# Reading a Binder Residue by Residue: A Minibinder on an Fe/B12 Periplasmic-Binding Domain Protein

The target is an Fe/B12 periplasmic-binding domain-containing protein from Actinomycetes; the sequence shown may be one domain of it. The binder is a 70-residue minibinder.

Target sequence: MHDESVHDVRDPWVGPETDPRRRLVELDPEEAPRRRLVELGPEEALRLLSGTPLGRIVFTRHALPAIRPVHHIVDGGDIVIRTHEDAALTTRAEEAGAHGVVVAYEADDIDLRTRLGWSVVVTGYCRLVTDPQAAARYKAVLHPWTDQHMEQVVRIRPDLITGIRLTRAD

Starting design: MDEEEIEEFIQILVLVFLKKRREFGIFPDLEDIEDFLVSILKSSPLFSGYSEEEIRSMVKRIMRRVRELQ

Backbone model:
């Protein structure tokens, strides 16, 4: 169904609601509870992201995002994750040095049945953590799930924090 | 930020929110994504040197590009 073939299963128009209003209500699925999108402030958004165990790092290489679940922590407002030393992101971060690589980091907790919850996207620069003592401290709290070659640590400084909450429309 | 980085910043956001639209059914129309992205970008200090019209133009162009790379 394209965007304007609204509901091919229902008859949205029943003859004139002689008392026509009754009919229209019963036939229009758009009368179901709608969700309101409420923008979250950056502090609340970062707090929600900090409280969830997994996020997804997004960057562009060859036009498409890579989406992998990654454990993270939030330290001083920055997002910290481990990466594989041969990963594309690590290679780009090494080449970019102190300038860093533009990335997004996202986390969400939306119930697909109710469509209630929240979604957070952080956009900013991702840089390698080059201080060995700092990297070691982060690795001690960031446990790899599957790959023991995740020996690099990157830090994402948020430049834009976008948070939305899906609530009931009232 | 130089112009290439600005476009990459916007492209990442477009990709992310197009994916969220598919996953969660938010932003029923693509113009809703455009309006949302313009709003958040306009509020960002990184984009303070751009008018709303300029930001919207960049978002529209990049949304078209991303959709054509499907």
């Amino acid at each position: 169904m394209h965007d304007e073939s609204v509901h091919d299963v229902r008859d949205p128009w029943v003859g004139p609601e002689t008392d026509p209003r009754r009919r229209l209500v019963e036939l229009d699925p758009e009368e179901a509870p709608r969700r309101r999108l409420v923008e979250l402030g950056p502090e609340e958004a970062l707090r929600l992201l900090s409280g969830t165990p997994l996020g997804r790092i997004v960057f562009t290489r060859h036009a498409l995002p890579a989406i992998r679940p990654v454990h993270h922590i939030v330290d001083g407002g920055d997002i910290v994750i481990r990466t594989h030393e041969d990963a594309a992101l690590t290679t780009r971060a090494e080449e970019a040095g102190a300038h860093g690589v533009v990335v997004a980091y996202e986390a969400d907790d939306i119930d697909l049945r109710t469509r209630l919850g929240w979604s957070v996207v952080v956009t900013g620069y991702c840089r390698l953590v080059t201080d060995p003592q700092a990297a070691a401290r982060y690795k001690a709290v960031l446990h790899p799930w599957t790959d023991q070659h995740m020996e690099q640590v990157v830090r994402i400084r948020p430049d834009l924090i976008t948070g939305i909450r899906l609530t009931r429309a009232d | 930020m130089d112009e290439e980085e600005i476009e990459e910043f916007i492209q990442i956001l477009v990709l992310v929110f197009l994916k969220k639209r598919r996953e969660f059914g938010i932003f029923p129309d693509l113009e809703d994504i455009e309006d949302f992205l313009v709003s958040i970008l306009k509020s960002s200090p990184l984009f303070s040197g751009y008018s709303e019209e300029e930001i919207r133009s960049m978002v529209k162009r990049i949304m078209r590009r991303v959709r054509e790379l499907q």

The site is mostly a surface of target strands. Oily residues such as V58, V102, V103, V121, I164 and L166 sit among charged ones: R56, E106 and D108. The binder lays its first helix across this surface. F9, I12, V16, F17 and F24 supply greasy contacts, while K20 forms salt bridges with the target's E106 and D108. A loop carrying I26 and F27 follows, then a second helix that contributes F36 and I40.

Structures and outcomes here are computed, not measured: each reported effect rests on an interface score from a structure prediction model. Whether any design really binds is unknown. Each design below is compared with the baseline, the best design so far.

## E8Q + F17D + F24L + S44L

What happens when four positions change at once, three on helix 1 and one in a later loop? The design ranks far lower, and the baseline stays. In the baseline, E8 pairs with the target's R92, F17 packs against V121 and T162, and F24 covers D108, I110 and L112. S44 only grazes the target. The new model has no reliable pose, so the replacement contacts can't be read. Losing E8's charge and putting an acid in F17's greasy spot may both hurt, but the mutations can't be separated.

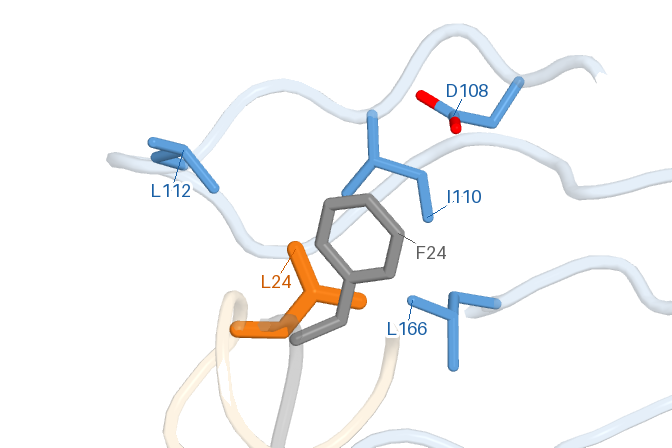
F24L near the target's D108, I110, L112 and L166, with the old side chain in gray, the new one in orange and the target's residues in blue. In every panel, a dashed line is a polar contact in that particular model; the discussion ignores those that don't recur across predictions.

## F27M

Can methionine stand in for phenylalanine in the loop after helix 1? This mutation is computed to be unfavorable, so F27 stays. Both side chains pack against the target's L37, but the binder shifts as a whole. I12 gains contact with V58, while E5 loses its hydrogen bond to Y125 and F17 its contact with T162. Methionine is greasy but not aromatic, so it is perhaps a poorer fit here.

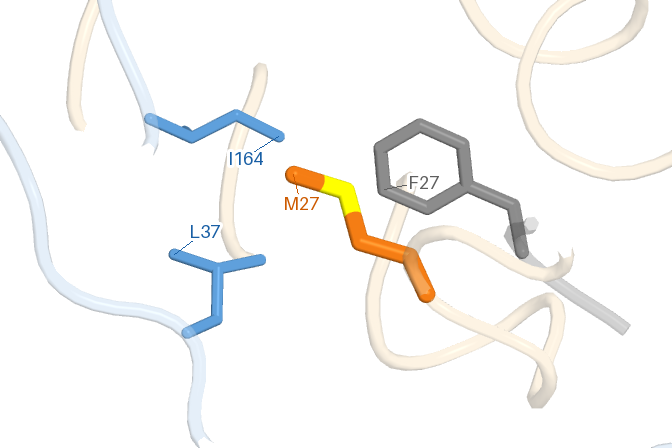
F27M beside the target's L37 and I164.

## K20N

K20 sits on helix 1 among charged target residues. What if it becomes asparagine, which is polar but neutral? The design ranks far lower and is dropped. The lysine forms salt bridges with E106 and D108, hydrogen-bonds to S119 and packs on V121, all despite lying near the like-charged R56. The variant's pose is too uncertain to read. The likely reason for the drop is that asparagine has no positive charge to offer the two acids.

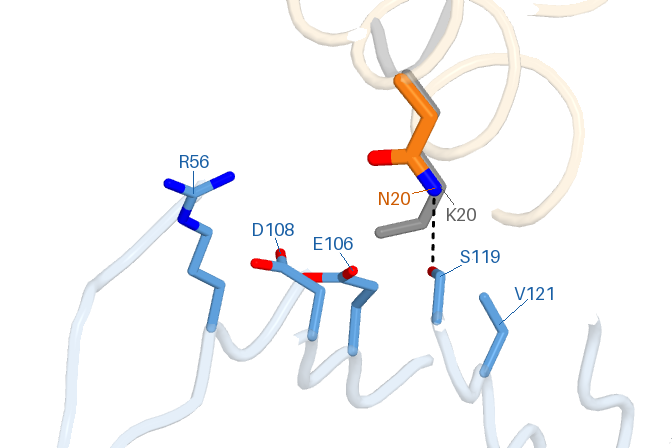
K20N among the target's R56, E106, D108, S119 and V121.

## F9S + K19R + F24A + L41K

Now helix 1 changes at three places and helix 2 at one. How does the combination fare? It is computed to be strongly unfavorable, and the baseline is unchanged. F9 packs on V102, T123 and L160, F24 on D108, I110 and L112, and K19 on I67; L41 makes only slight contact with L160. No trustworthy pose shows what replaces them. Two large aromatic side chains shrink, which plausibly costs greasy contact, but this design alone can't divide the blame.

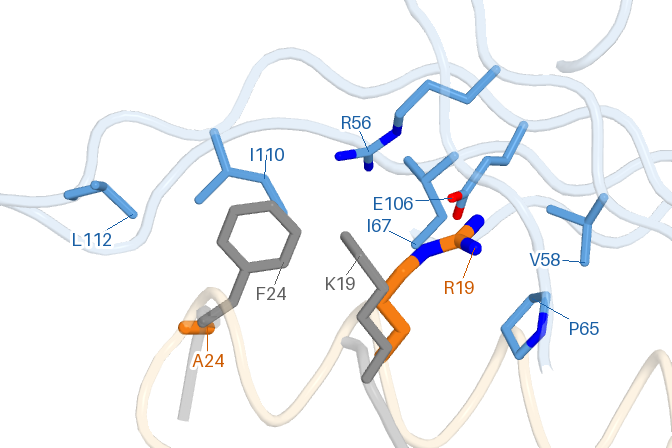
F24A and K19R, with the variant laid onto the earlier design's pose, near the target's R56, V58, P65, I67, E106, I110 and L112.

## F9S

What does F9S do by itself? It ranks far lower too, so F9 remains. This single mutation is therefore enough for a large predicted loss, though the other three may still matter in the combination. Phenylalanine covers V102, T123 and L160 in the baseline; the serine model has no dependable pose. Serine is small and polar, a weak substitute for a large greasy ring.

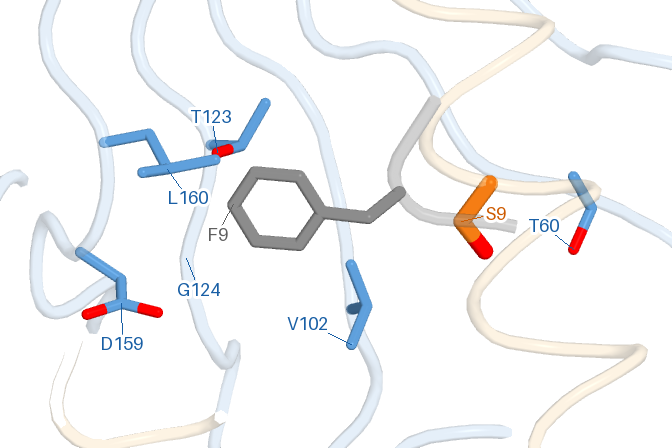
F9S near the target's T60, V102, T123, G124, D159 and L160.

## I12Q

One helical turn along, I12 faces V102, V103 and A104. Would glutamine, similar in length but polar, serve there? The mutation is computed to be very unfavorable, and I12 is kept. Again the prediction yields no clear pose. The old contacts suggest why: this patch of the target is greasy, and glutamine's polar end probably suits it poorly.

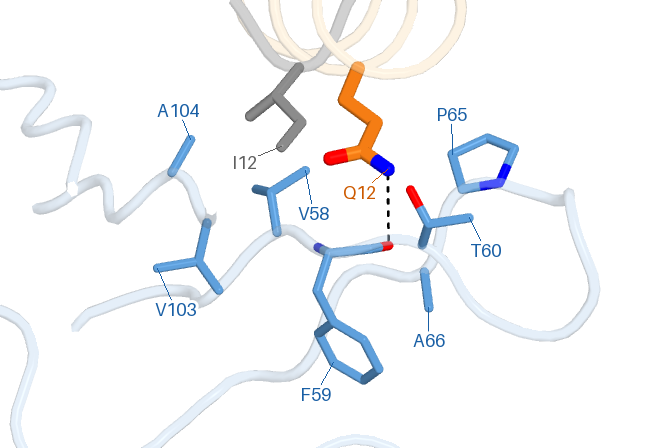
I12Q near the target's V58, F59, T60, P65, A66, V103 and A104.

## E23K

E23, near the end of helix 1, lies close to the target's acidic D108. What if its charge is reversed? The design ranks higher and becomes the new baseline. The glutamate's like-charge clash with D108 disappears, though K23 now sits near the positive R56. M1 also gains contact with Y125. Relief from repulsion at D108 may outweigh the new crowding at R56.

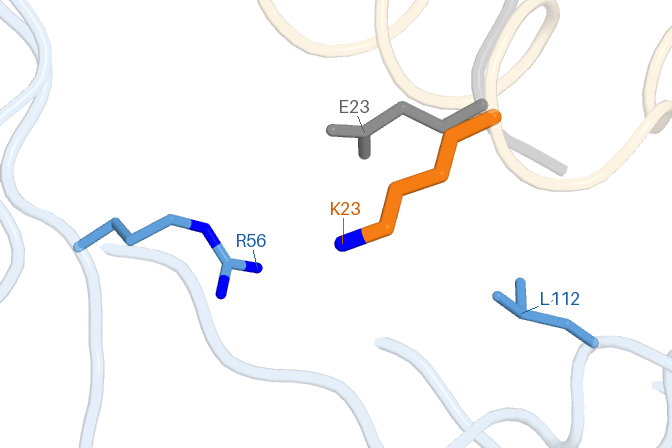
E23K near the target's R56 and L112.

## S39H

With K23 in place, attention turns to helix 2, where S39 has no steady target contact. Does histidine find something to do? S39H is computed to be favorable, and it joins the baseline. H39 forms a hydrogen bond with the target's E39. A larger polar side chain that can reach this acid is the probable source of the gain.

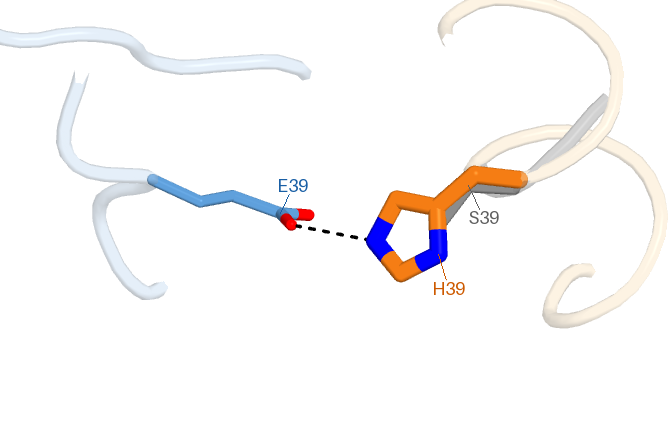
S39H beside the target's E39.

## F27E

F27 packs on the target's L37. Could a glutamate take that place? It ranks far lower, so the loop keeps its phenylalanine. The variant's pose is not reliable enough to show new contacts. An acidic side chain is a poor match for a leucine, which probably explains why the drop is larger than with F27M.

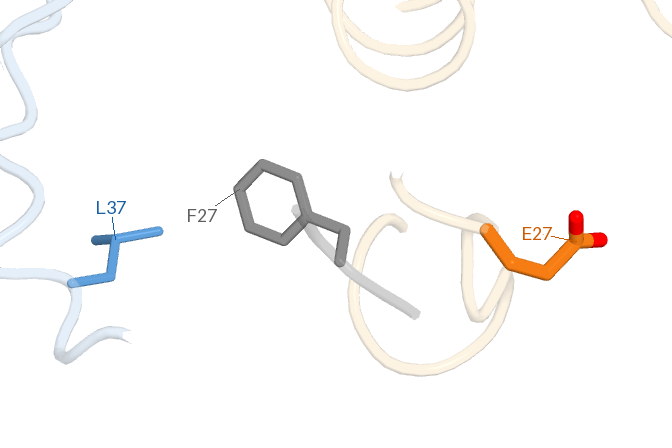
F27E, with the variant laid onto the earlier design's pose, beside the target's L37.

## F36I

On helix 2, F36 packs against T162 and I164. Is isoleucine, also greasy but smaller, an adequate replacement? The computed effect is strongly unfavorable, and F36 stays. I36 holds no steady target contact. K20 picks up packing on S119, but M1 loses Y125. Isoleucine is probably too small to fill the ring's role.

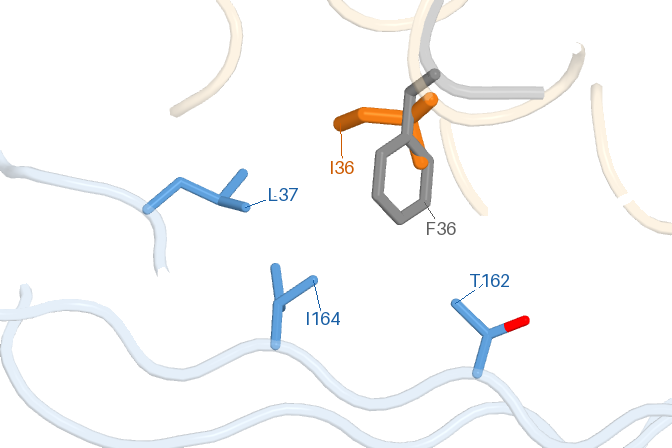
F36I near the target's L37, T162 and I164.

## I12V + R21N + F24Y + D32E

What if two contact residues on helix 1 change modestly, along with two positions that touch nothing steadily? This combination ranks higher, and all four mutations enter the baseline. V12 keeps V103 and A104, trading V102 for F59. Y24 keeps all of F24's packing and adds a hydrogen bond to D108. Neither N21 nor E32 has a steady target contact. Elsewhere, F9 reaches D159, Q11 reaches T60 and L15 reaches V58. Tyrosine's added hydroxyl is an attractive explanation, but the mutations arrive together and the credit can't be assigned.

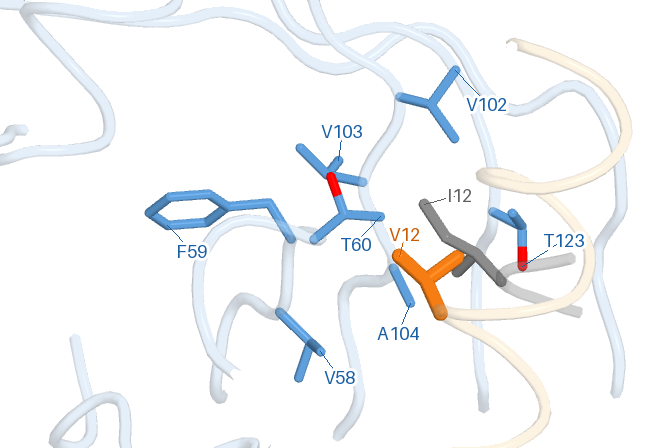
I12V near the target's V58, F59, T60, V102, V103, A104 and T123.

## H39M

H39 now hydrogen-bonds to the target's E39 and packs on it. Does methionine do as well? No: the design ranks lower, and histidine stays. M39 only skims E39, and the neighboring F36 loses its contact with that residue as well. Methionine is greasy and can't replace the hydrogen bond, which fits the gain seen with S39H.

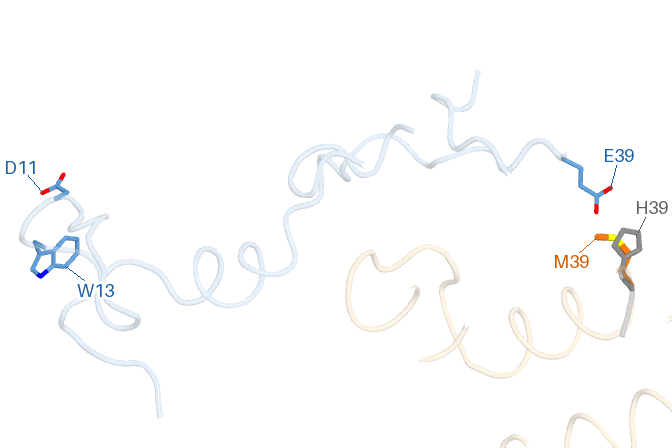
H39M near the target's D11, W13 and E39.

## K23V + P28D + F36E + I40N

How does the baseline respond to a valine at 23, an aspartate in the loop and two polar swaps on helix 2? It is computed to be far less favorable, so none is kept. E36 retains only a faint touch on I164, where F36 had packed on L37, E39, T162 and I164. N40 still packs on T162, V23 moves from L112 to W13, and position 28 touches nothing steadily before or after. K20 also loses its salt bridges with E106 and D108. Placing an acid at 36, near the target's own E39, looks costly, but the four effects remain entangled.

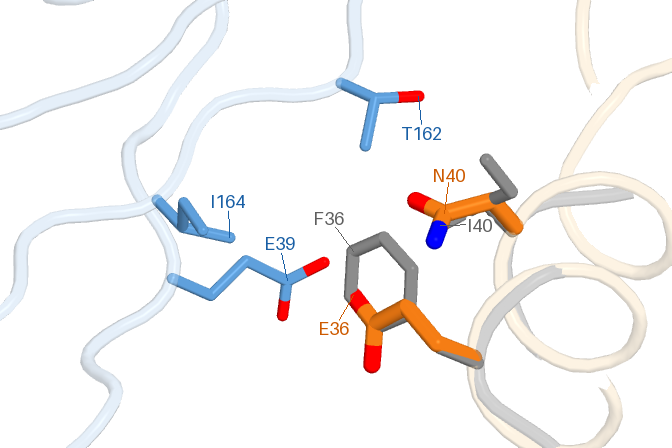
F36E and I40N, with the old binder laid onto the new pose, near the target's E39, T162 and I164.

## F36M

Is a long, flexible greasy side chain enough at 36? F36M ranks lower, and the baseline holds. M36 keeps L37 but gives up E39, T162 and I164. F17 also loses V121 and T162, and K23 loses L112. Methionine's lack of an aromatic ring may be why it covers less of the target here.

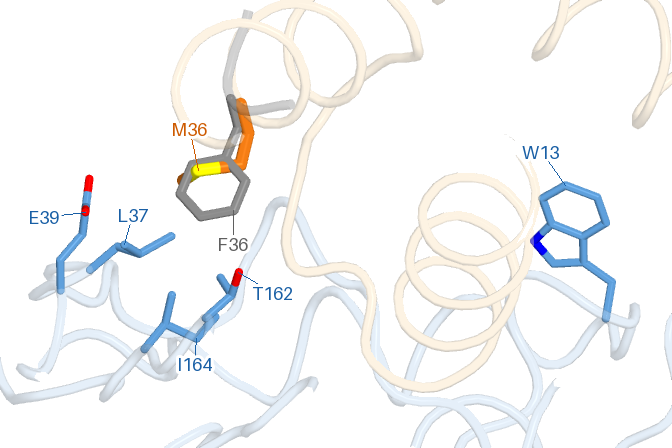
F36M near the target's W13, L37, E39, T162 and I164.

## E32D

Position 32 on helix 2 became glutamate as part of a combination. What if it returns to aspartate? The design ranks about level with the baseline, which is left as it is. Neither side chain has a steady target contact, and both carry the same charge. D32E therefore seems to have added little to its combination.

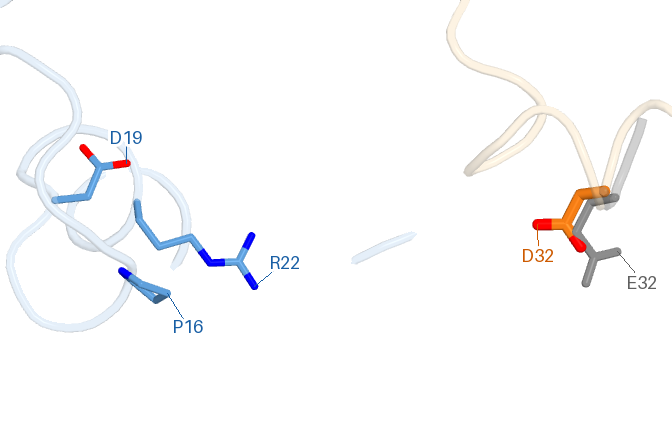
E32D near the target's P16, D19 and R22.

## F9L + K19E + Y24R + P28F

Here two aromatic side chains on helix 1 give way, K19 reverses its charge and the loop gains a phenylalanine. Where does that leave the design? It ranks far lower, and the baseline stands. L9 keeps only T123 of F9's partners. R24 forms a salt bridge with D108 and still packs on I110 and L112, yet the whole pose shifts and V12, F17 and K23 each lose a contact. E19 barely meets R56, and F28 finds no steady partner. The smaller side chain at 9 may contribute, but no single mutation can be blamed.

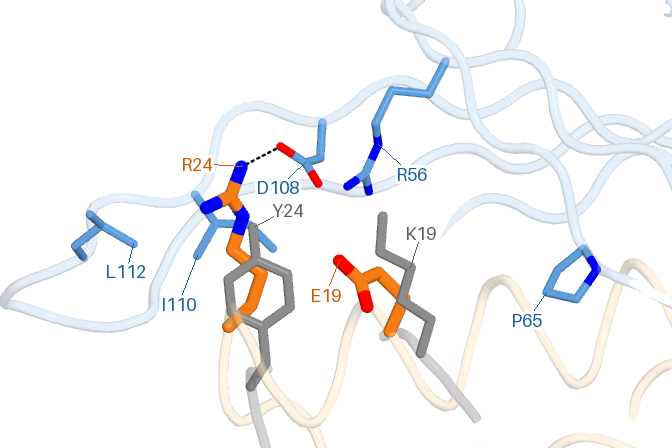
Y24R and K19E near the target's R56, P65, D108, I110 and L112.

## I26L + F36Y + L41F + L69I

Can four conservative swaps, greasy or aromatic throughout, refine the interface? Together they are computed to be unfavorable, and the baseline is retained. L26 matches I26's contacts with I164 and L166, and F41 packs more firmly on L160. Y36 keeps E39, T162 and I164 but loses L37. Position 69 has no steady contact either way. Tyrosine's extra polarity might suit L37 less well, though the contacts don't settle which mutation matters.

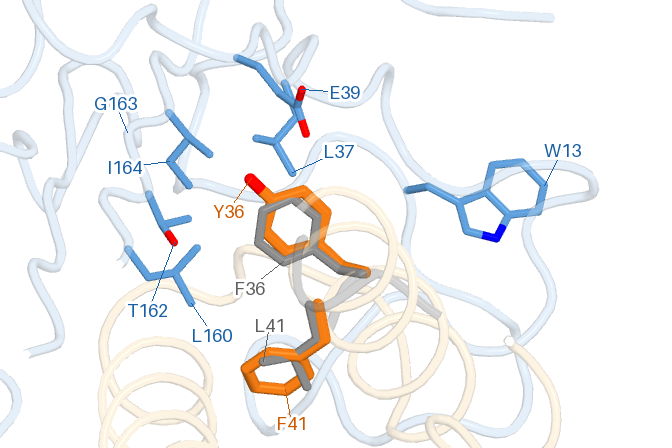
F36Y and L41F near the target's W13, L37, E39, L160, T162, G163 and I164.

## L13T

L13 on helix 1 lightly touches V121, T123 and L160. What does a smaller, polar threonine change? Almost nothing in rank: the design comes out about even, and L13 stays. T13 gains a hydrogen bond to T123, and E8 gains one to T60, while Q11 loses T60 and V12 loses V103. These gains and losses may roughly cancel.

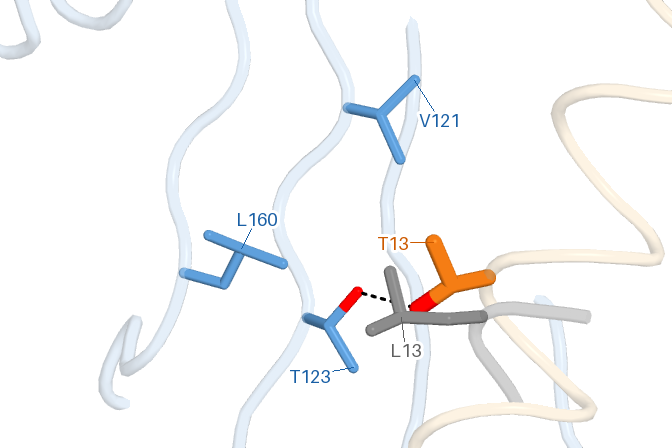
L13T near the target's V121, T123 and L160.

## The best design

The final baseline carries E23K, S39H, I12V, R21N, F24Y and D32E, and it ranks far higher than the starting design.

Final design: MDEEEIEEFIQVLVLVFLKKNRKYGIFPDLEEIEDFLVHILKSSPLFSGYSEEEIRSMVKRIMRRVRELQ

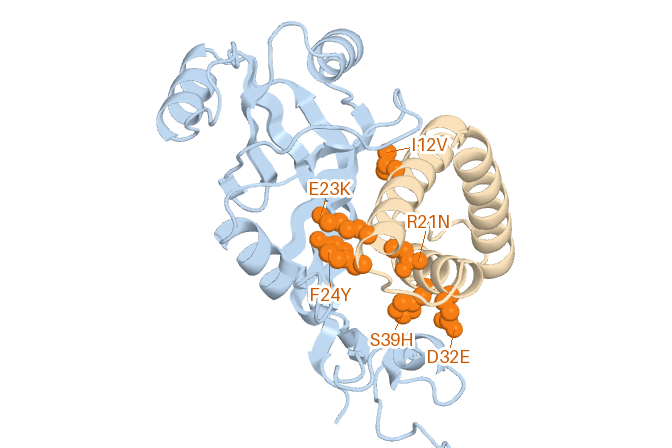
The whole final complex, with the target in pale blue, the binder in pale orange and the side chains that differ from the start as orange spheres.

## What this target wants from a binder

The predictions favor a greasy helix 1 across the target's strands. Position 9 wants a large aromatic: serine alone is costly, and leucine also fails, though in company. Position 12 wants a greasy side chain; isoleucine and valine both appear in leading designs, while glutamine does badly.

Charge matters at the edge. Position 20 should stay lysine, facing E106 and D108. Position 23 is predicted to prefer lysine to glutamate. At 24, tyrosine belongs to a successful combination, while leucine, alanine and arginine appear only in unsuccessful ones, so that preference is likely but unproven.

Phenylalanine is favored at both 27 and 36. Methionine ranks lower at each, glutamate at 27 is much worse, and isoleucine at 36 is too. At 39, histidine, which can hydrogen-bond to the target's E39, is preferred to serine or methionine. Positions 13 and 32 tolerate the swaps tried there.

What to avoid, then, is polar or shrunken side chains against the greasy strands, the loss of lysine at 20, and acids placed beside the target's own acids.